# Tuning a minibinder against a bacterial DUF6314 protein

The starting design is a 73-residue minibinder that lays an extended N-terminal loop along a strand of its target, a bacterial DUF6314 domain-containing protein, with two helices settled alongside. Both the structures and the effects on binding described here are computed, and none has been tested experimentally.

Target sequence: MFDLWQELQKINHYHYQSQPGANSVMGWAGAGSGDVTCELDDQQTLYFKEAGQFTLQQNGYTVDTQNEFIWQRLNEHQIKLLHSRFGRNNAVELFVLSYHAETQQWISDAAHVCADDLYSSTVQWQDNAVEFSWTITGPRKQENLHYRYTR

Starting binder sequence: KLVLTPPADPFDAIDQVAGQLQNLDAQDRKLIKILFQMMKERGLDIEKSYQKLLKNANPEDQKVIREAMKEVQ

A model of the two together, with the target as the first chain:
Amino acid sequence: MFDLWQELQKINHYHYQSQPGANSVMGWAGAGSGDVTCELDDQQTLYFKEAGQFTLQQNGYTVDTQNEFIWQRLNEHQIKLLHSRFGRNNAVELFVLSYHAETQQWISDAAHVCADDLYSSTVQWQDNAVEFSWTITGPRKQENLHYRYTR
Amino acid sequence: KLVLTPPADPFDAIDQVAGQLQNLDAQDRKLIKILFQMMKERGLDIEKSYQKLLKNANPEDQKVIREAMKEVQ
């Protein structure tokens, strides 16, 4: 069984790739990496701070980045993912991940965040890492994102 | 020093820059130029974003923003 909740608490590093689709006018192509700092609250909420740099594929320019995800354990086989873009008191729900034992993956339900955009994601264990892939599809948006989280 | 939160669509990036305007340096100017250049290359409207940055900037930072805009082709 892939215990995503336990593995997330052990993460210290991230690698991130963004590959916008052919019809996307909004995304950045490139890759980034950095450190992850975890803060566990009440045994059920994990604050997941990312700090590092992102390098644009187009011109090699590197920008400092920071981000914070909130992982919330709902039960043994469901974890909610939120983003604290507008502060922890106004966290934006992204989707709920459910465990699928037949594939050993955590897969997003059909939930949407902010009306017009569709989110789809999978999380799996591969090569001693948490591999987290998602897509965001909207009227003018096609974003393909890949995170690799390691100890 | 400017720090961005992904995912950085150009308009979201401009909003983040507008909230961090203080003592912009040469690296910050390069970032602002890159954002404007990206918007131009994609056919997006730059003028509103440019005015938003100017409105949120002190006179010294306004100079940096104007210099970045002049360098956009």

In the binder's loop, L4 pairs its backbone with target D64 and Q66 and rests its side chain on W28 and V63, while K1 forms a salt bridge with D64. Around the start of helix 1, binder D9, P10 and F11 gather on target M26, and D12 pairs with target R85. From helix 2, K30, L31 and I34 lean on target Y61, and L35 and M38 cover target W28.

Each design makes one or more swaps in the parent sequence, the best binder up to that point, and is compared with it.

## L4Q+L31N

Within the binder, L4Q+L31N sharply decreases predicted affinity for the target. In the parent sequence, L4 lies on target W28 and V63, and L31 on target Y61 and V63. The variant finds no reliable docking position, so its contacts cannot be read. Polar amides are probably poor cover for this hydrophobic patch, though I cannot divide the blame between them. Both leucines stay.

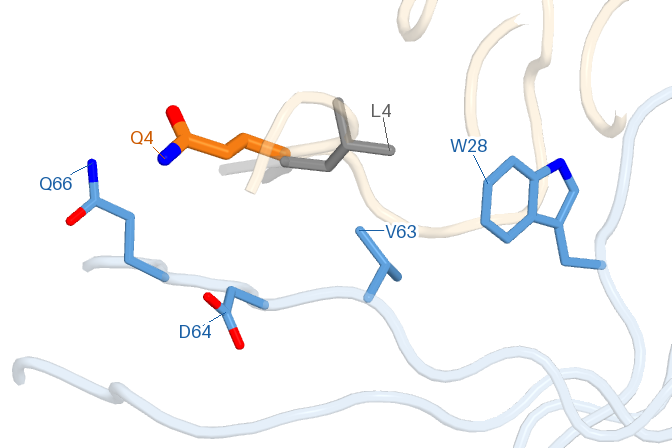
Binder L4Q, laid onto the parent's pose near target W28, V63, D64 and Q66, with the old side chain gray, the new one orange and target residues blue. Here and below, any dashes link polar atoms that lie close in one sampled model; a bond that most other predictions lack is treated as absent in the text.

## D9F

My read on D9F is probably no real difference in predicted affinity. The aspartate sits against target M26, whereas the phenylalanine reaches target F69, W134 and Y147. Those aromatics are natural company for a phenyl ring, but exchanging one contact site for another apparently yields no net gain. D9 is retained.

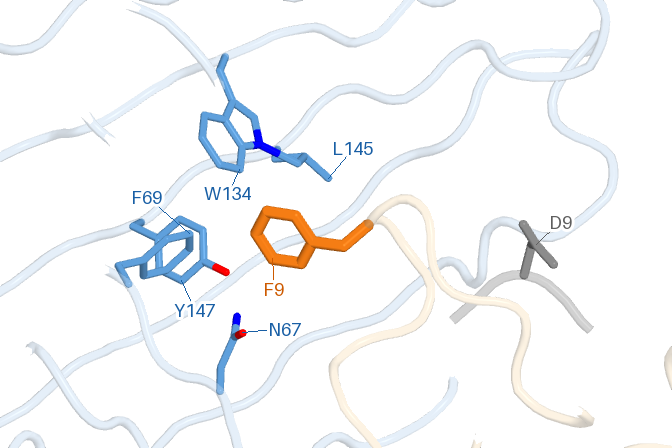
Binder D9F near target F69, W134 and Y147, with the old binder laid onto the new pose.

## P6M+P10V+K30R

In terms of predicted binding, P6M+P10V+K30R is an improvement over the parent sequence. P6 touches only target T65; M6 also reaches Y16, W28 and F54, and its backbone hydrogen-bonds to Q66 and N67. V10 keeps the contact with target M26 and adds a backbone hydrogen bond to it, while R30 rests on target Y61 as the lysine does.

Elsewhere, binder P7, A13 and Q27 gain packing on target W134, W28 and Y61, respectively. Binder T5 loses its bond to the Q66 backbone, and L31 leaves target V63. Replacing a proline frees a backbone NH, and flexible methionine suits an aromatic hollow, so both plausibly help, although no swap is tested alone. All three carry forward.

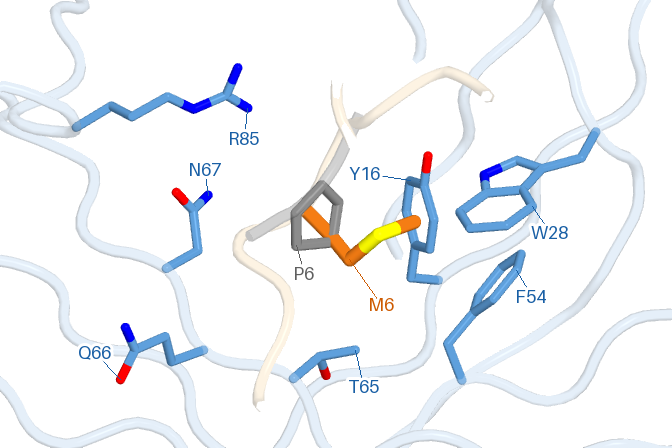
Binder P6M among target Y16, W28, F54, T65, Q66 and N67.

## D9W+A13I+L31Y

The D9W+A13I+L31Y combination greatly lowers predicted affinity. Beforehand, binder D9 touches target M26, A13 sits against W28, and L31 against Y61; afterward, the model cannot place the binder with confidence. Every swap adds bulk, so crowding is a reasonable guess, particularly where a small alanine already reaches the tryptophan. The parent sequence stands.

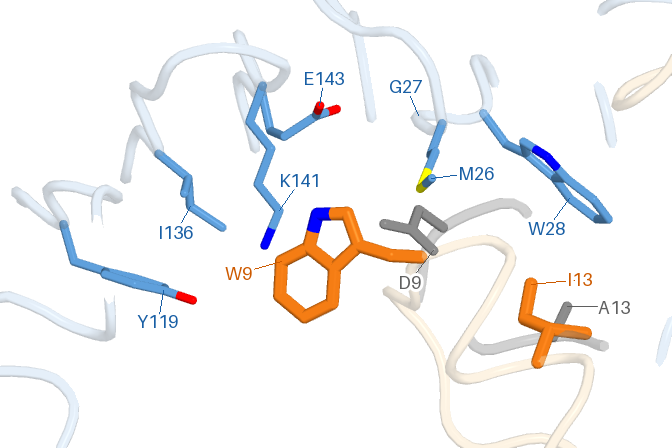
Binder D9W and A13I, with target M26, G27, W28 and K141 among the surrounding residues.

## L35N+L44V

I read L35N+L44V as a large loss in predicted affinity. Binder L35 covers target W28, and L44, in the loop after helix 2, lies on target V25 and M26. With no dependable complex to inspect, I can only infer that asparagine offers the indole too polar a partner, that valine falls short, or both. Neither swap is kept.

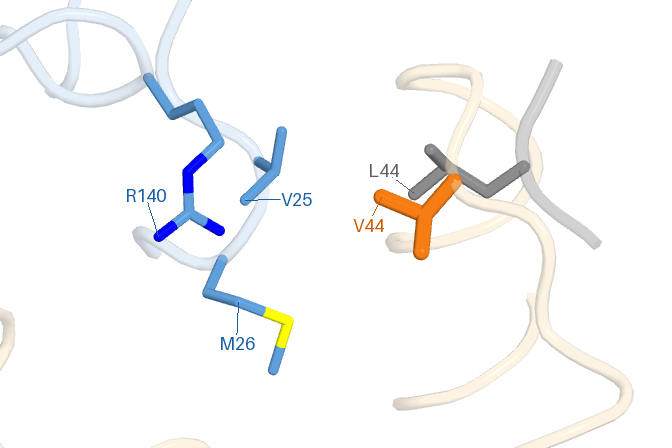
Binder L44V beside target V25, M26 and R140.

## E41T

For predicted binding, E41T is neither a gain nor a loss. The glutamate, on helix 2, hydrogen-bonds to target Q58, whereas the shorter threonine makes no lasting contact. Binder Q27 also loses a bond to the target T62 backbone. The Q58 interaction thus looks dispensable, perhaps because water satisfies these polar groups about as well. The parent sequence keeps E41.

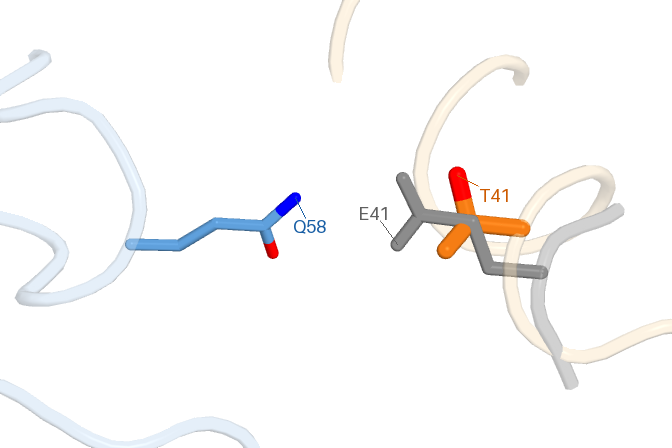
Binder E41T and target Q58.

## L4Y+L31Y

Introducing L4Y+L31Y cuts predicted affinity severely, and no convincing binding mode emerges. The leucines normally meet target W28 and V63 from position 4, and target Y61 from position 31. Since amides and aromatic rings both fare badly at this pair, I suspect a need for leucine's shape as well as its nonpolar character, at one position at least. The swaps are dropped.

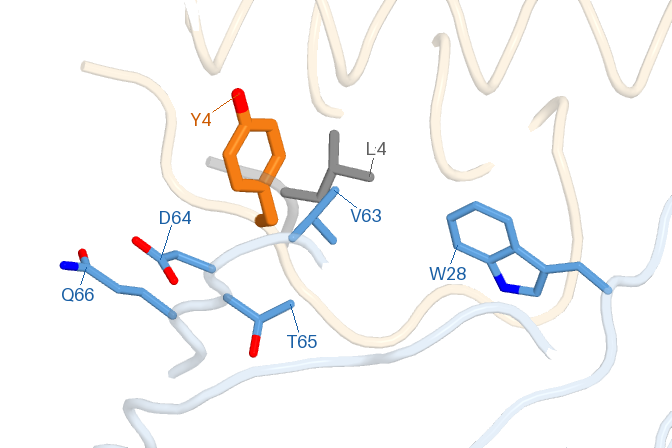
Binder L4Y beside target W28 and the strand from V63 to Q66.

## V3I+Q27R

My reading of V3I+Q27R is a probable gain in modeled affinity. I3 lies along target D64, T65 and Q66, just as valine does. R27 preserves the glutamine's packing and backbone hydrogen bond with target Y61 but lacks its bond to the T62 backbone, and binder M38 picks up target L56. Slightly fuller coverage of the strand or of the tyrosine ring could help, but the contacts do not single out a cause. Both swaps join the parent sequence.

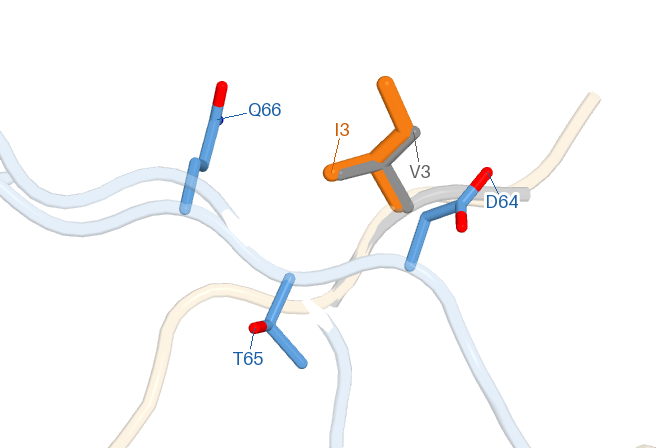
Binder V3I against target D64, T65 and Q66.

## F11P

As far as predicted binding goes, F11P improves on the parent sequence. Phenylalanine and proline both contact target M26, and next door, binder D12 recovers the salt bridge with target R85 seen in the starting design. Proline is comfortable in the first turn of a helix, so it may steady the start of helix 1 and position the aspartate. P11 is adopted.

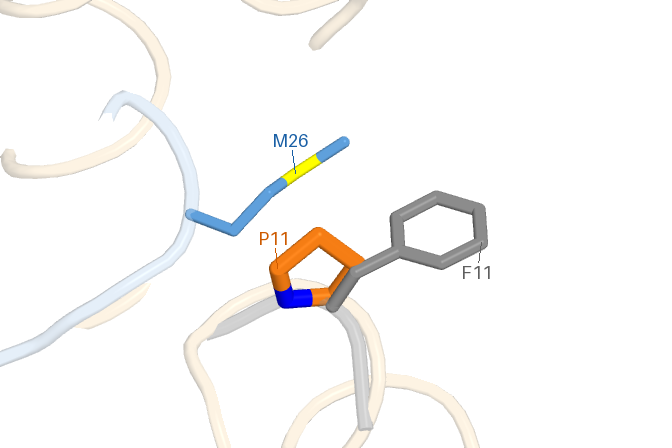
Binder F11P next to target M26.

## F36L

Within helix 2, F36L increases the binder's predicted affinity. Neither side chain touches the target consistently, although binder T5, back in the loop, gains a hydrogen bond to target Q66. The direct contacts do not explain this result; a subtle adjustment of the binder's own packing is one possibility. L36 goes forward.

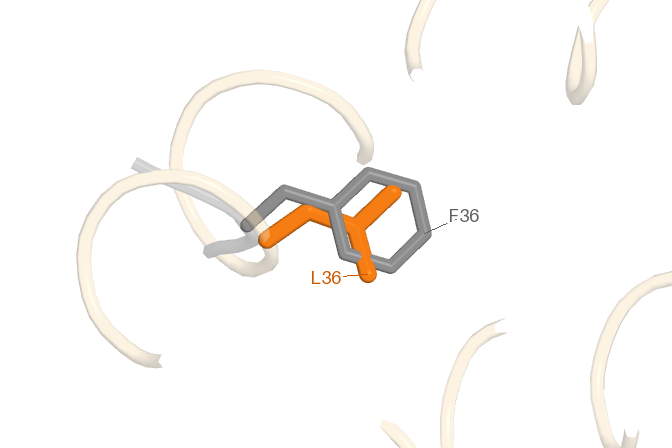
Binder F36L, with no target residue close enough to be drawn.

## M6V+Q16Y+I34F

I take M6V+Q16Y+I34F to be a major loss in predicted affinity. In the parent sequence, M6 nestles among target Y16, W28, F54 and T65, binder Q16 only grazes target R85, and I34 rests on target Y61. The variant has no trustworthy placement. Valine probably cannot match methionine's reach, but either new aromatic could also disturb the fit. All three are discarded.

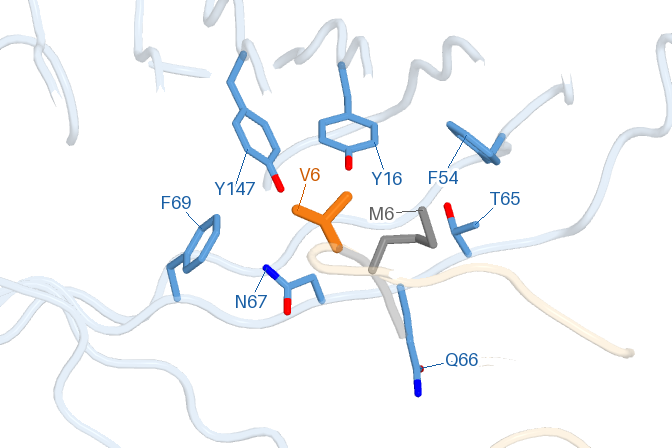
Binder M6V, laid onto the parent's pose near target Y16, F54, T65, Q66 and N67.

## A8Y+V10I+R42K

In predicted binding, A8Y+V10I+R42K is a step backward. Y8 keeps a backbone bond to target W28 and adds packing on I136, E143 and L145, while I10 reproduces valine's contacts with target M26 and W28. R42 hydrogen-bonds to the backbone of target V25, M26 and G27 and leans on V25; lysine retains only the G27 bond.

The binder's loop also changes. M6 loses target W28 and F54, T5 shifts its bond to the Q66 backbone and touches N67, and K1 gains packing on D64. The new contacts apparently fail to repay the loss of arginine's broad hydrogen bonding and methionine's seating, though the swaps cannot be separated. The parent sequence is unchanged.

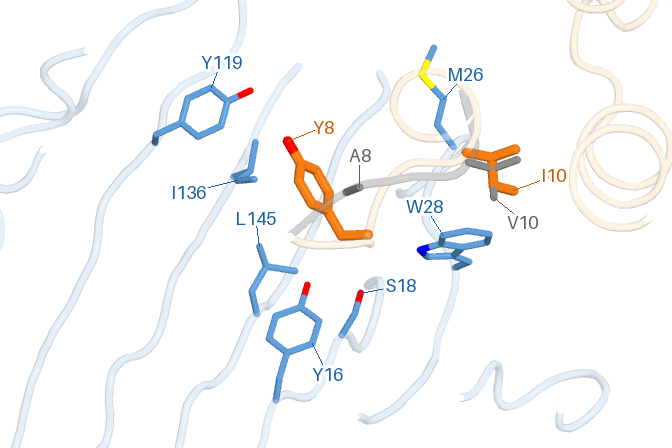
Binder A8Y and V10I near target M26, W28, I136 and L145, with the old binder laid onto the new pose.

## T5Y+A8K+R27Y

Together, T5Y+A8K+R27Y strongly reduces predicted affinity. In the parent sequence, T5 bonds to target Q66 and touches R85, the A8 backbone bonds to W28, and R27 engages Y61 and the T62 backbone. The variant's docking is too uncertain to interpret. Larger side chains at positions 5 and 8 might unseat the loop, or tyrosine might fit poorly at 27. None is retained.

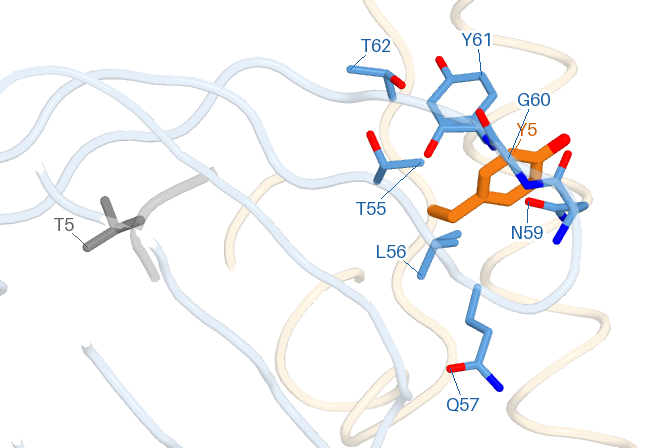
The T5Y design, laid onto the parent's pose, with target L56, N59, Y61 and T62 among the residues drawn.

## P7L+L31V+L44Q

My read on P7L+L31V+L44Q is a steep drop in expected affinity, with no credible pose. Binder P7 ordinarily fits against target Y16, W134 and L145, L31 against Y61, and L44 against V25. The swaps remove a rigid ring, shorten one hydrophobic side chain and make another polar, any of which could weaken the packing. The parent sequence remains.

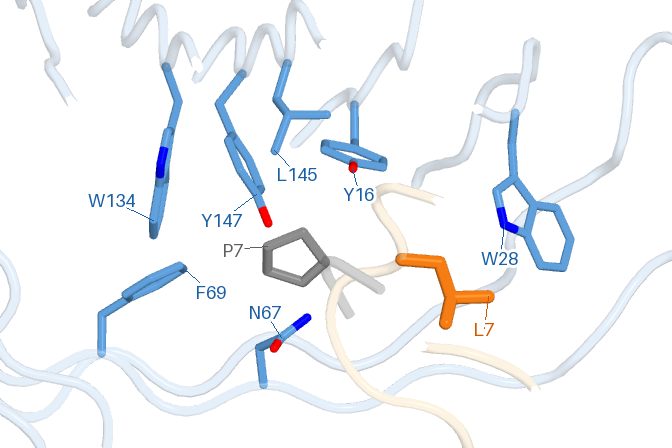
Binder P7L among target Y16, W28, W134 and L145.

## I3V+R30Y

For modeled binding, I3V+R30Y is a long step backward. V3 still lies along target D64, T65 and Q66, and Y30 replaces arginine against target Y61. Binder L31 regains target V63, but T5 loses its bond to Q66 and P7 loses target Y16. These shifts seem small for so large an effect. Because earlier parent sequences tolerate valine, I lean toward R30Y as the cause, without proof. Both swaps are set aside.

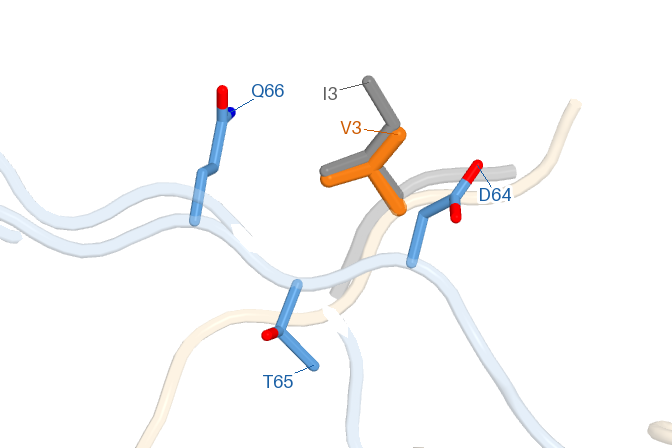
Binder I3V along target D64, T65 and Q66.

## D12Y

The D12Y swap decreases predicted affinity. Tyrosine packs on target R85 and hydrogen-bonds to it, but gives up the aspartate's salt bridge, and binder T5 loses its bond to target Q66. A neutral ring appears to be a poorer partner for this arginine than a carboxylate. D12 stays.

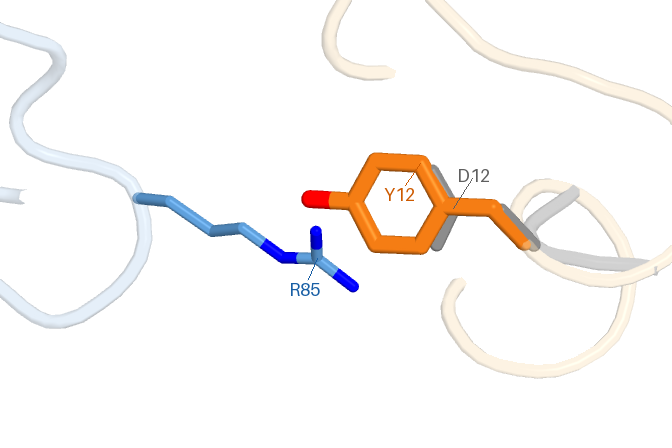
Binder D12Y beside target R85.

## What this target wants from a binder

The best design carries V3I+P6M+P10V+F11P+Q27R+K30R+F36L. It is predicted to bind far better than the starting design, with a confidently modeled interface.

Final binder sequence: KLILTMPADVPDAIDQVAGQLQNLDARDRRLIKILLQMMKERGLDIEKSYQKLLKNANPEDQKVIREAMKEVQ

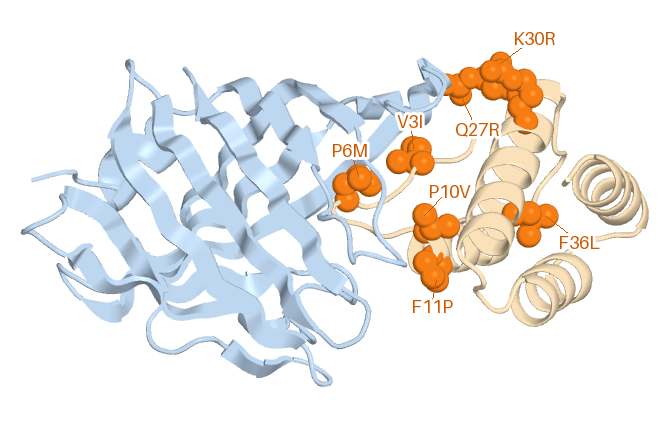
The final complex, with the target pale blue, the binder pale orange and side chains that differ from the start shown as orange spheres.

The predictions favor an extended binder loop whose backbone pairs with target D64 and Q66. Its preferred side chains are leucine at 4 against target W28 and V63, a long, flexible methionine at 6 among Y16, W28 and F54, and proline at 7 against Y16, W134 and L145. Helix 1 does best with V10 offering its backbone to target M26, proline at 11, an acid at 12 facing target R85, and a small A13 against W28.

From helix 2 onward, the favored arrangement surrounds target Y61 with R27, R30, L31 and I34, covers W28 with L35, and holds the target's V25 to G27 loop with R42 and L44. Leucine is preferred to phenylalanine at 36, away from the interface, while positions 9 and 41 show some latitude.

The models argue against losing the charge at 12, making the interface leucines polar, or adding aromatic bulk simply to gain contacts. Every design that replaces L31 is predicted to bind far worse, though always alongside other swaps. Apart from the single swaps at 9, 11, 12, 36 and 41, these preferences rest on combined changes and modeled contacts, so each position's own contribution remains an inference.